The target is a bacterial protein containing a barstar (barnase inhibitor) domain.

Target sequence: MNTNKKIIDINLLKLKTKQNFLNTLNQELNFPSYFGSNLDALDECMRDLSWIQEKEIILNFNNINKLKDRNSELYHLIHDASSFYKQYWEENNHEKIVTINF

Starting nanobody, numbered sequentially along the chain: QVQLQESGGGLVQAGGSLRLSCAASGNAFDIHFAGWYRQAPGKEREFVAGIRRTMTATADSVKGRFTISRDNAKNTVYLQMNSLKPEDTAVYYCAATDSVTLELYWGQGTQVTVSS

Folding the sequences together gives this model.
Amino acid sequence: MNTNKKIIDINLLKLKTKQNFLNTLNQELNFPSYFGSNLDALDECMRDLSWIQEKEIILNFNNINKLKDRNSELYHLIHDASSFYKQYWEENNHEKIVTINF
Amino acid sequence: QVQLQESGGGLVQAGGSLRLSCAASGNAFDIHFAGWYRQAPGKEREFVAGIRRTMTATADSVKGRFTISRDNAKNTVYLQMNSLKPEDTAVYYCAATDSVTLELYWGQGTQVTVSS
Repeated sequence: MNTNKKIIDINLLKLKTKQNFLNTLNQELNFPSYFGSNLDALDECMRDLSWIQEKEIILNFNNINKLKDRNSELYHLIHDASSFYKQYWEENNHEKIVTINF
Repeated sequence: QVQLQESGGGLVQAGGSLRLSCAASGNAFDIHFAGWYRQAPGKEREFVAGIRRTMTATADSVKGRFTISRDNAKNTVYLQMNSLKPEDTAVYYCAATDSVTLELYWGQGTQVTVSS
């Protein structure tokens, strides 16, 4: 196993609220203690991740398609965020490799 | 209550351009996300492009052809659509999310038809 790699699997069916999503990312990615629970704060943290020592992070959002009919607002929040973060890490020259699968 | 109104749709020949506008009105709110989705007949609604304060995202199928921008003073988001193809024919919907409440709002949609 690559010791410079952090793999995080999130089962989206366990999330019920938009705040659950923010809290889960905060916990799984060890956000700084000053993290506010809002989307702007989430975006700032998700574009940084410098406090994580691993050079490669793989973030898997599992079961997103099953949310579409069950909780469309949560689905759109997560799908949109994932699309922005995936493109941010793919299109910029970063020392850290962040892969977002959804 | 926030209302989103799309405009700028219409009929255009393949290779042409259109600029869609989405204006927010009603109670003031702080837009975190604004973007465009589209739905062709018999297909599911799909993401086209979106804009946040510091990031944009564009679907692969329209990358390089469509550009999203916003004018915060007018509470308006724009989708510049260039090199239009018949496959781009759809109803285009504007969507926006409040940064604090996380509430998602949708427009009524505007038809874009691209003839070959």

Every structure and every effect on binding described here comes from computational prediction, not from measurement.

Swap in Ala57Ser and Leu104Tyr and the binder is predicted to bind about as well as the starting design, our initial template. In CDR2, Ser57 keeps alanine's contact with the target's Phe84 and adds a hydrogen bond to Gln87. In CDR3, Tyr104 extends leucine's packing on the target's His76 to Glu73 and Leu77, and hydrogen-bonds to Asp80. Meanwhile, binder Met55 loses the target's Asp43, Arg47 and Tyr85, so gains and losses may cancel. Neither edit is kept.

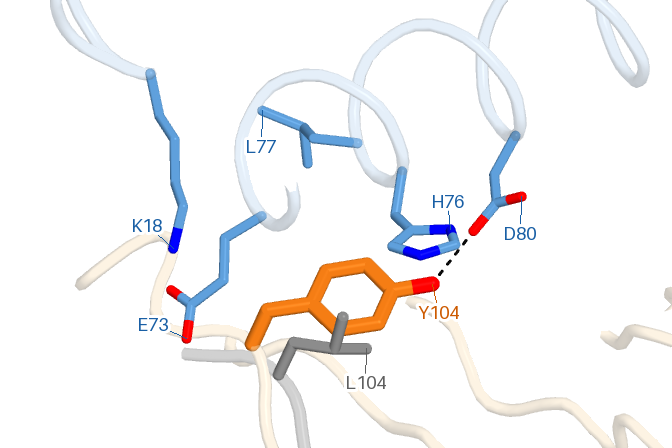
Leu104Tyr near the target's Glu73, His76, Leu77 and Asp80, with the old side chain gray, the new one orange and target residues blue. The close-ups each come from a single predicted structure, whose polar contacts are dashed; the text counts only contacts that most of the models share.

In the variant with Arg52Val, Thr54Arg and Thr58Tyr, all in CDR2, predicted recognition of the target is poorer than in the template. Arg52 forms a salt bridge with the target's Asp43 and lies against Ala81 and Phe84, whereas the short valine reaches only Phe84. Arg54 finds no steady partner, and Tyr58 merely preserves a backbone hydrogen bond to the target's Gln87. The reduced reach at 52 is a plausible cost, and the template stays.

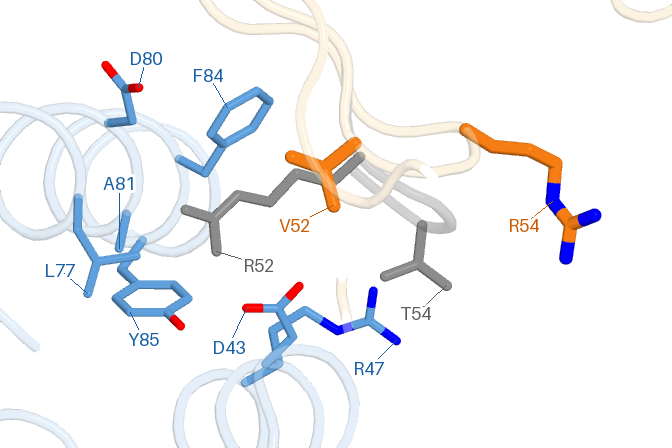
Arg52Val and Thr54Arg with the target's Asp43, Arg47, Ala81 and Phe84.

Following Arg53Asn and Ser99Gln, the modelled complex is less stable. Binder residue 53 trades its salt bridge with the target's Asp40 for a neutral hydrogen bond. Gln99 in CDR3, where serine only grazes the surface, packs against the target's Asn38 and Asp40 and hydrogen-bonds to Leu39 and Asp40. These extra polar contacts may not repay the lost charge pair, and both edits are dropped.

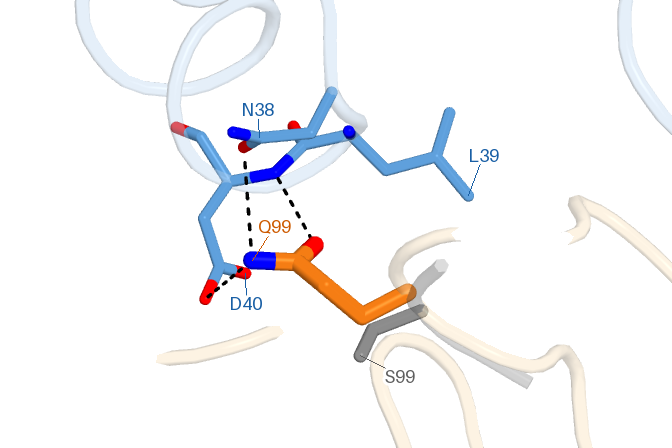
Ser99Gln beside the target's Asn38, Leu39 and Asp40.

Swapping in Gly50Asp, Arg53Lys and Thr56Asn is expected to leave a much weaker binder. No reliable pose emerges, so there are no new contacts to read. Lysine retains the charge at 53, but aspartate puts a charged side chain where the binder's Gly50 skims the target's hydrophobic Phe84. That could be costly, although the edits cannot be separated. The template stands.

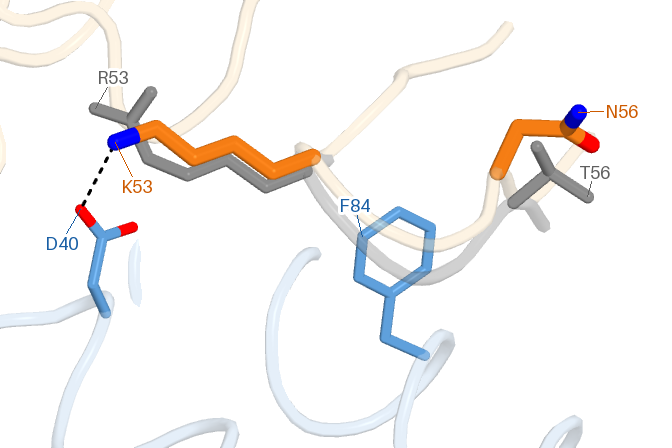
Arg53Lys and Thr56Asn with the target's Asp40 and Phe84.

Swap in Leu102Glu and Leu104Phe, both in CDR3, and the binder ends up stronger in the prediction. Leu102 rests against the target's Lys18 and Leu39. Glutamate keeps that packing, extends it to Asn38, forms a salt bridge with Lys18 and hydrogen-bonds to the Leu39 backbone. Phe104 only brushes the target's Glu73, His76 and Asp80, so charge pairing at 102 is the likelier source of the gain. This variant becomes the template.

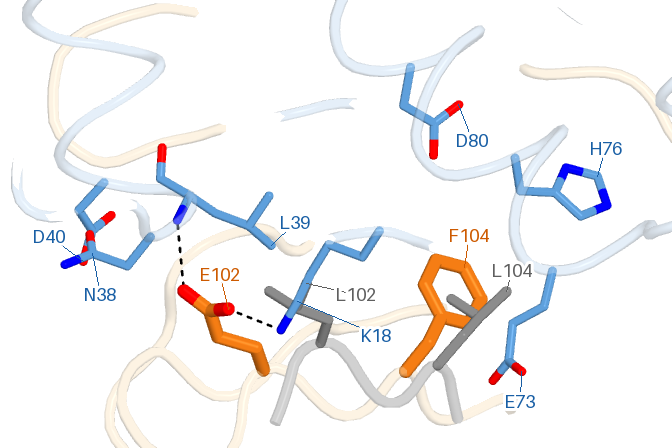
Leu102Glu and Leu104Phe with the target's Lys18, Asn38, Leu39, Glu73, His76 and Asp80.

In the His32Tyr, Arg52Leu and Met55Leu variant, computed recognition is far poorer than in the template. There, CDR1's His32 touches the target's Leu39 and hydrogen-bonds to Asp40, Arg52 pairs with Asp43, and Met55 stretches across Asp43, Arg47, Phe84, Tyr85 and Tyr88. The variant has no trustworthy pose, which leaves open which disturbance matters. It is set aside.

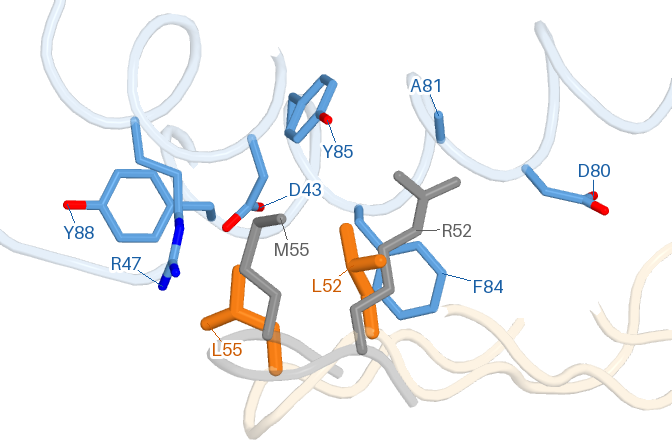
Met55Leu and Arg52Leu with the target's Asp43, Arg47, Ala81, Phe84, Tyr85 and Tyr88.

Following His32Trp, Met55Arg and Ser99Glu, the complex is predicted to be far less stable, again without a dependable pose. The template's Ser99 hydrogen-bonds to the target's Asp40, so glutamate would bring like charges together. That is a reasonable suspicion, but the larger side chains at 32 and 55 could also contribute. The template is unchanged.

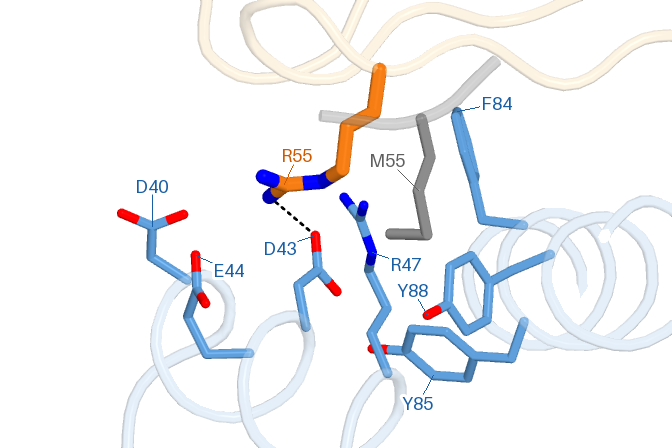
Met55Arg with the target's Asp43, Arg47, Phe84, Tyr85 and Tyr88.

Swapping in His32Trp, Arg52Leu and Ala57Leu gives a binder predicted to be stronger. Trp32 spreads across the target's Leu39, Asp43, Leu77 and Ala81, hydrogen-bonding to Asp43 where histidine bonded to Asp40. Leu52 gives up the Asp43 salt bridge but still covers the target's Ala81 and Phe84, while Leu57 adds Gln87 to alanine's contacts with Ser83 and Phe84. Broader nonpolar packing probably outweighs the lost charge pair, and all three edits enter the template. Notice that Trp32 and Leu52 each appeared earlier in a poor variant: an edit cannot be judged apart from its companions.

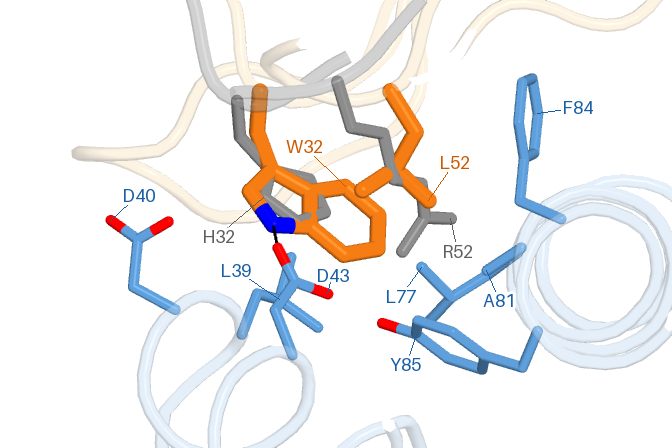
His32Trp and Arg52Leu against the target's Leu39, Asp43, Leu77, Ala81 and Phe84.

Swap in Phe33Ile, Leu52Glu and Glu102Gln and the binder comes out weaker in the model. Ile33 in CDR1 keeps phenylalanine's contacts with the target's Asp80 and Phe84 and adds Ala81. Glu52 pairs with the target's Arg47 but sits close to the like-charged Asp43 and leaves Ala81. Gln102 preserves its packing but cannot form a salt bridge with the target's Lys18, which binder Glu103 takes up. Either change in charge, or the missing ring, could be responsible. None is kept.

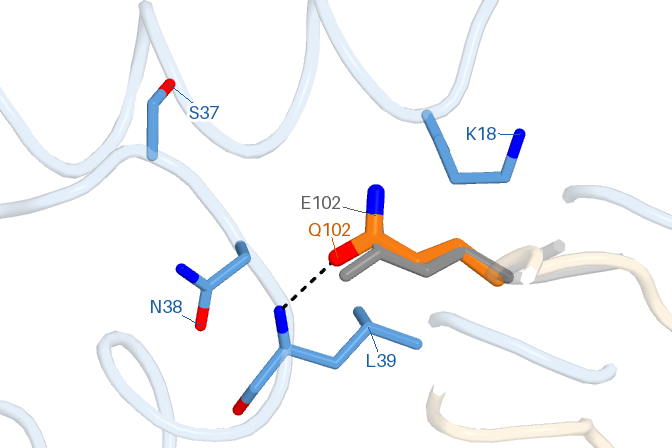
Glu102Gln beside the target's Lys18, Asn38 and Leu39.

In the Gly50Val, Leu57Thr and Phe104Ala variant, predicted recognition falls far below the template's, and no convincing pose is found. The edits shrink Leu57, which covers the target's Ser83, Phe84 and Gln87, and remove the Phe104 ring, which by now lies against Glu73 and His76. Valine also adds bulk at 50. Lost packing and crowding are both possible, and the template remains.

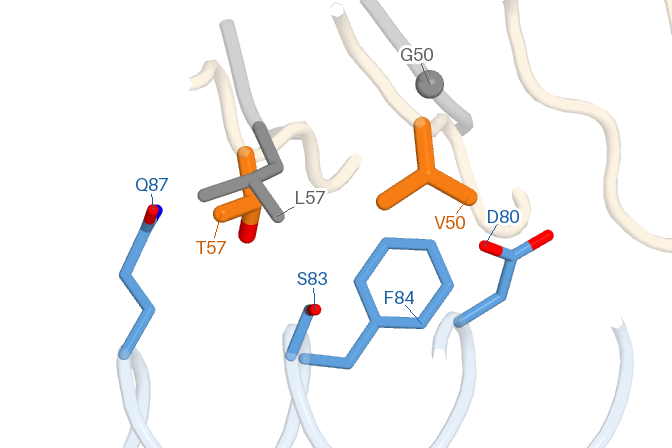
Leu57Thr and Gly50Val with the target's Asp80, Ser83, Phe84 and Gln87.

Following Met55Arg and Ser99Glu, the computed complex is much less stable. Arg55 gains a salt bridge with the target's Asp43 and keeps methionine's packing on Arg47 and Phe84, though it loses Tyr85 and brings positive charge near Arg47. Binder Trp32 shifts from the target's Asp43 and Ala81 toward Asp40. Glu99 makes no lasting contact where serine grazed that same Asp40, which is consistent with repulsion. The pair is discarded.

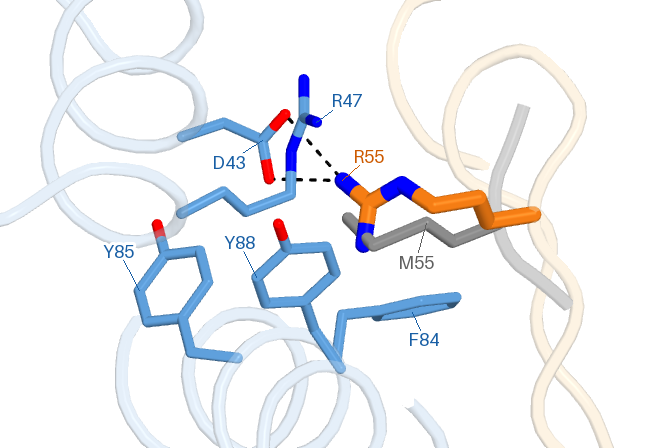
Met55Arg among the target's Asp43, Arg47, Phe84 and Tyr85.

Swapping in Met55Arg, Thr97Val and Asp98Ser is predicted to leave a stronger binder. Arg55 makes the same contacts as in the previous variant, including the Asp43 salt bridge, and Trp32 again moves its hydrogen bond to the target's Asp40. In CDR3, Val97 settles against the target's Leu77, which threonine only brushed. Residue 98 has no steady contact either way, though losing its negative charge may suit this acidic surface. The contrast points to Glu99 as the earlier liability, without showing which edit helps here. All three join the template.

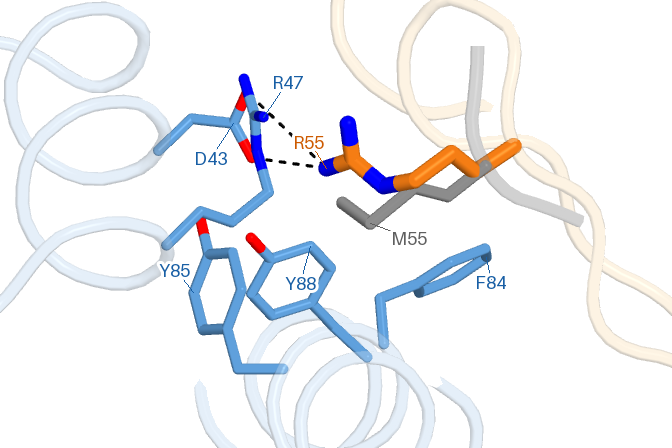
Met55Arg with the target's Asp43, Arg47, Phe84 and Tyr88.

Swap in Phe33Leu, Arg53Met and Val97Arg and the binder is expected to be weaker. Leu33 still touches the target's Asp80 and Phe84, and Arg97 reaches Leu39, Leu77 and the Glu73 backbone. However, Met53 cannot replace arginine's salt bridge with the target's Asp40. Trp32 loses its hydrogen bond to that aspartate too, and the binder's framework Glu44 separates from the target's Lys68. These polar losses may explain the decline, and the template is retained.

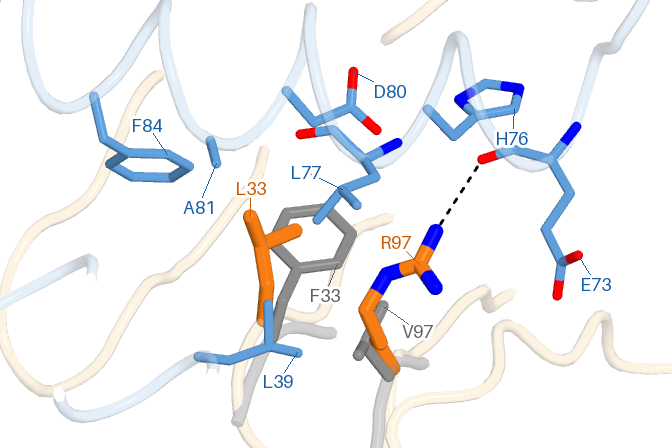
Val97Arg and Phe33Leu with the target's Leu39, Glu73, Leu77, Asp80 and Phe84.

In the Phe33Asn, Arg53Gly and Arg55Leu variant, modelled recognition is poorer than in the template. Asn33 hardly reaches the target's Asp80 and Phe84, which phenylalanine covered. Leu55 lies against the target's Arg47, Phe84 and Tyr88, but removing the two arginines costs the salt bridges to Asp40 and Asp43. Packing and charge pairing suffer together, so no single edit takes the blame, and none goes forward.

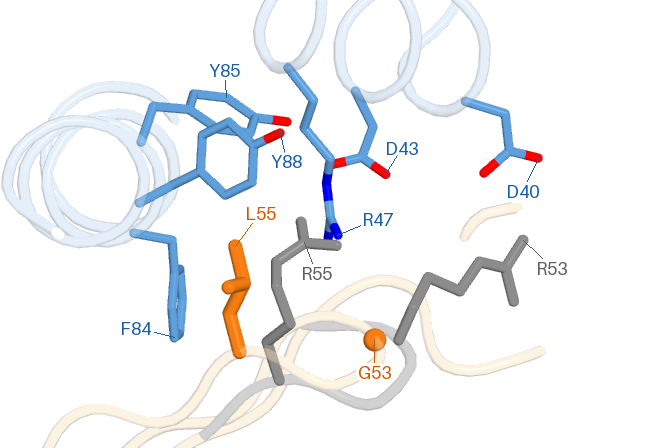
Arg55Leu and Arg53Gly near the target's Asp40, Asp43, Arg47, Phe84 and Tyr88.

Following Gly50Arg, Thr56Asp and Val97Glu, predicted stability of the complex drops sharply, and the pose is uncertain. In the template, Gly50 and Thr56 sit at the edge of the target's Phe84, and Val97 rests on Leu77. Each edit thus puts a charge beside a hydrophobic residue, where shedding water would probably be expensive. The template stays.

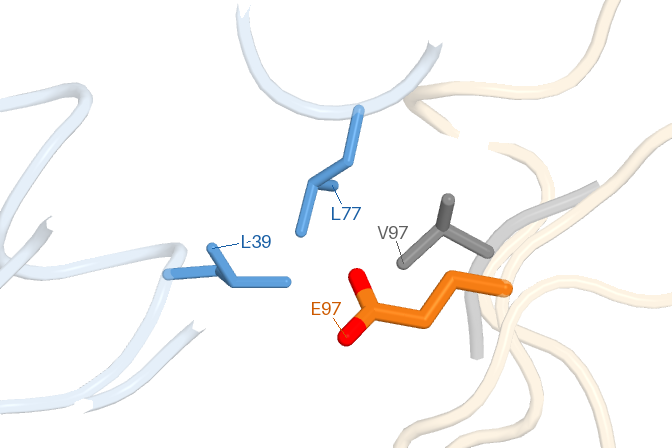
Val97Glu near the target's Leu39 and Leu77, with the variant laid onto the template's pose.

Swapping in Arg55Leu, Leu57Ala and Val97Tyr leaves a far weaker binder in the prediction. Leu55 contacts the target's Arg47, Phe84, Tyr85 and Tyr88 but forfeits the Asp43 salt bridge, and Ala57 holds only Phe84, losing Ser83 and Gln87. Tyr97 reaches the target's Leu39 as well as Leu77, yet Trp32 loses its bond to Asp40 and Phe33 leaves Asp80. The added bulk apparently does not offset these losses, and the variant is dropped.

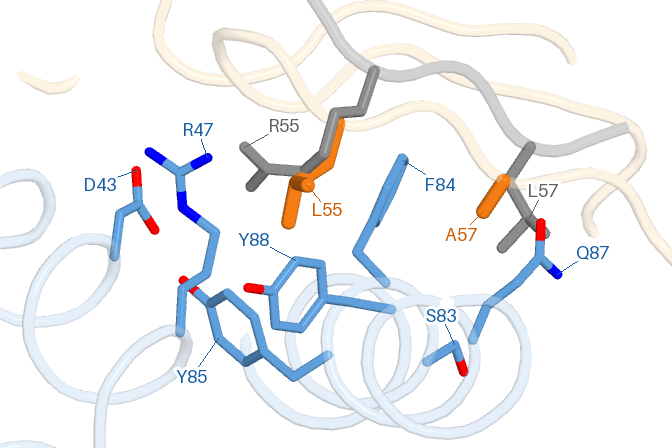
Arg55Leu and Leu57Ala with the target's Asp43, Arg47, Ser83, Phe84 and Gln87.

Swap in Phe33Tyr, Gly50Arg and Arg53Asp and the binder's predicted grip is much weaker. Tyr33 hydrogen-bonds to the target's Asp80 but comes off Phe84. Arg50 lies against Phe84, pairs with Asp80 and hydrogen-bonds to Ser83. Those contacts look attractive, but Arg50 may be displacing the ring at 33, and Asp53 reverses the charge that paired with the target's Asp40 and finds no stable partner. The template is kept.

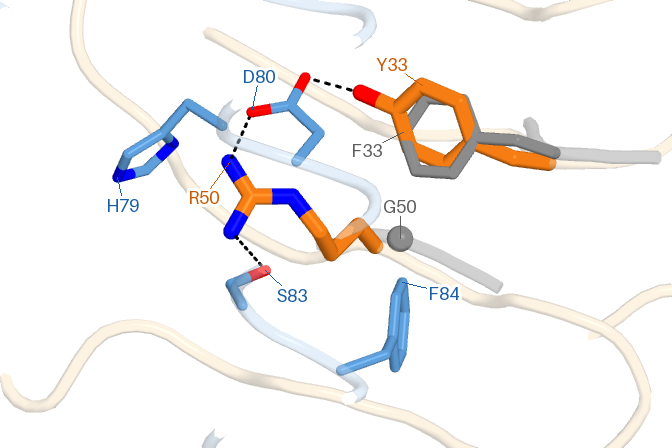
Gly50Arg and Phe33Tyr with the target's Asp80, Ser83 and Phe84.

In the Phe33Gly and Arg55Leu variant, computed recognition is far poorer than in the template. Glycine abandons the contacts with the target's Asp80 and Phe84. Leu55 again gives up the Asp43 salt bridge, although binder Arg53 now pairs with that aspartate. This compensation makes the missing ring the likelier cause, but the milder decline with Asn33, Gly53 and Leu55 cautions against simply adding up lost contacts. Neither edit is adopted.

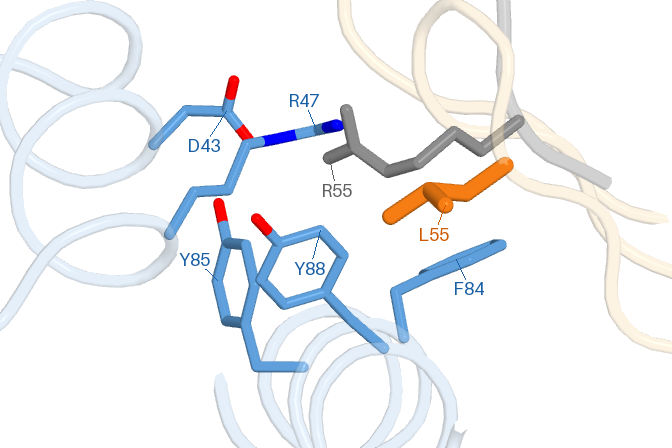
Arg55Leu beside the target's Asp43, Arg47, Phe84 and Tyr88.

Following Phe33Trp, Leu57Tyr and Ser99Phe, the complex is expected to be far less stable. Trp33 and Tyr57 touch the same target residues as their predecessors, and Phe99 presses against the target's Asp40. Binder Trp32 and Leu52 both lose the target's Ala81, and Phe104 loses Glu73. Larger rings may hold the surfaces apart, though the contacts do not fully explain so large a drop. The template stands.

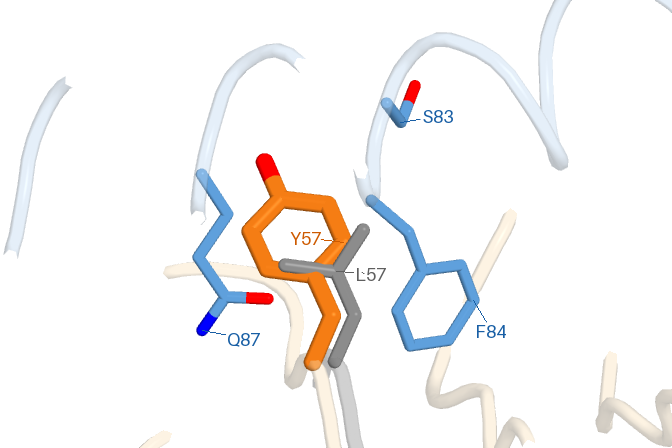
Leu57Tyr against the target's Ser83, Phe84 and Gln87.

The best design overall carries His32Trp, Arg52Leu, Met55Arg, Ala57Leu, Thr97Val, Asp98Ser, Leu102Glu and Leu104Phe. It is predicted to bind far better than the starting nanobody, with a confidently modelled interface.

Final sequence: QVQLQESGGGLVQAGGSLRLSCAASGNAFDIWFAGWYRQAPGKEREFVAGILRTRTLTADSVKGRFTISRDNAKNTVYLQMNSLKPEDTAVYYCAAVSSVTEEFYWGQGTQVTVSS

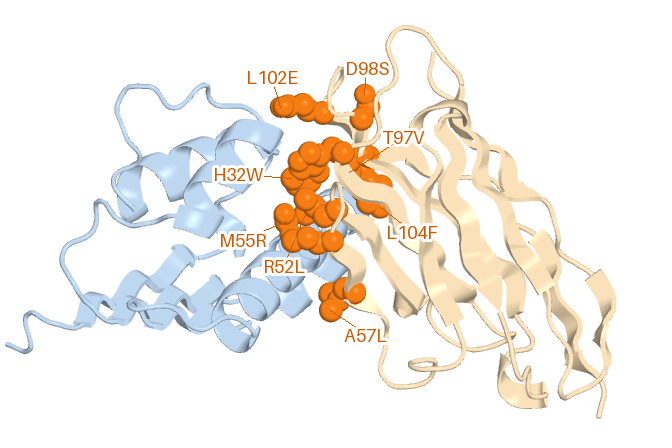
The whole final complex, with the target pale blue, the binder pale orange and side chains that differ from the start as orange spheres.

The predictions favor a binder that covers the target's hydrophobic residues and pairs with the charges around them. For packing, they favor tryptophan at binder position 32 over the target's Leu39 and Ala81, phenylalanine at 33 and leucines at 52 and 57 around Phe84, and valine at 97 on Leu77. Binder Phe104 and framework Tyr37 and Trp106 cover the target's His76, with Tyr37 also hydrogen-bonding to Asp80. For charge, they favor binder Arg53 opposite the target's Asp40, Arg55 opposite Asp43, Glu102 opposite Lys18 and framework Glu44 opposite Lys68.

The predictions disfavor replacing the binder's Phe33 or Arg53, adding a side chain at Gly50, enlarging Ser99 (especially to an acid facing the target's Asp40), and exchanging Arg55 for leucine. Every variant with one of these edits fares worse than its template, but each also carries other edits, so these are recurring patterns rather than isolated effects.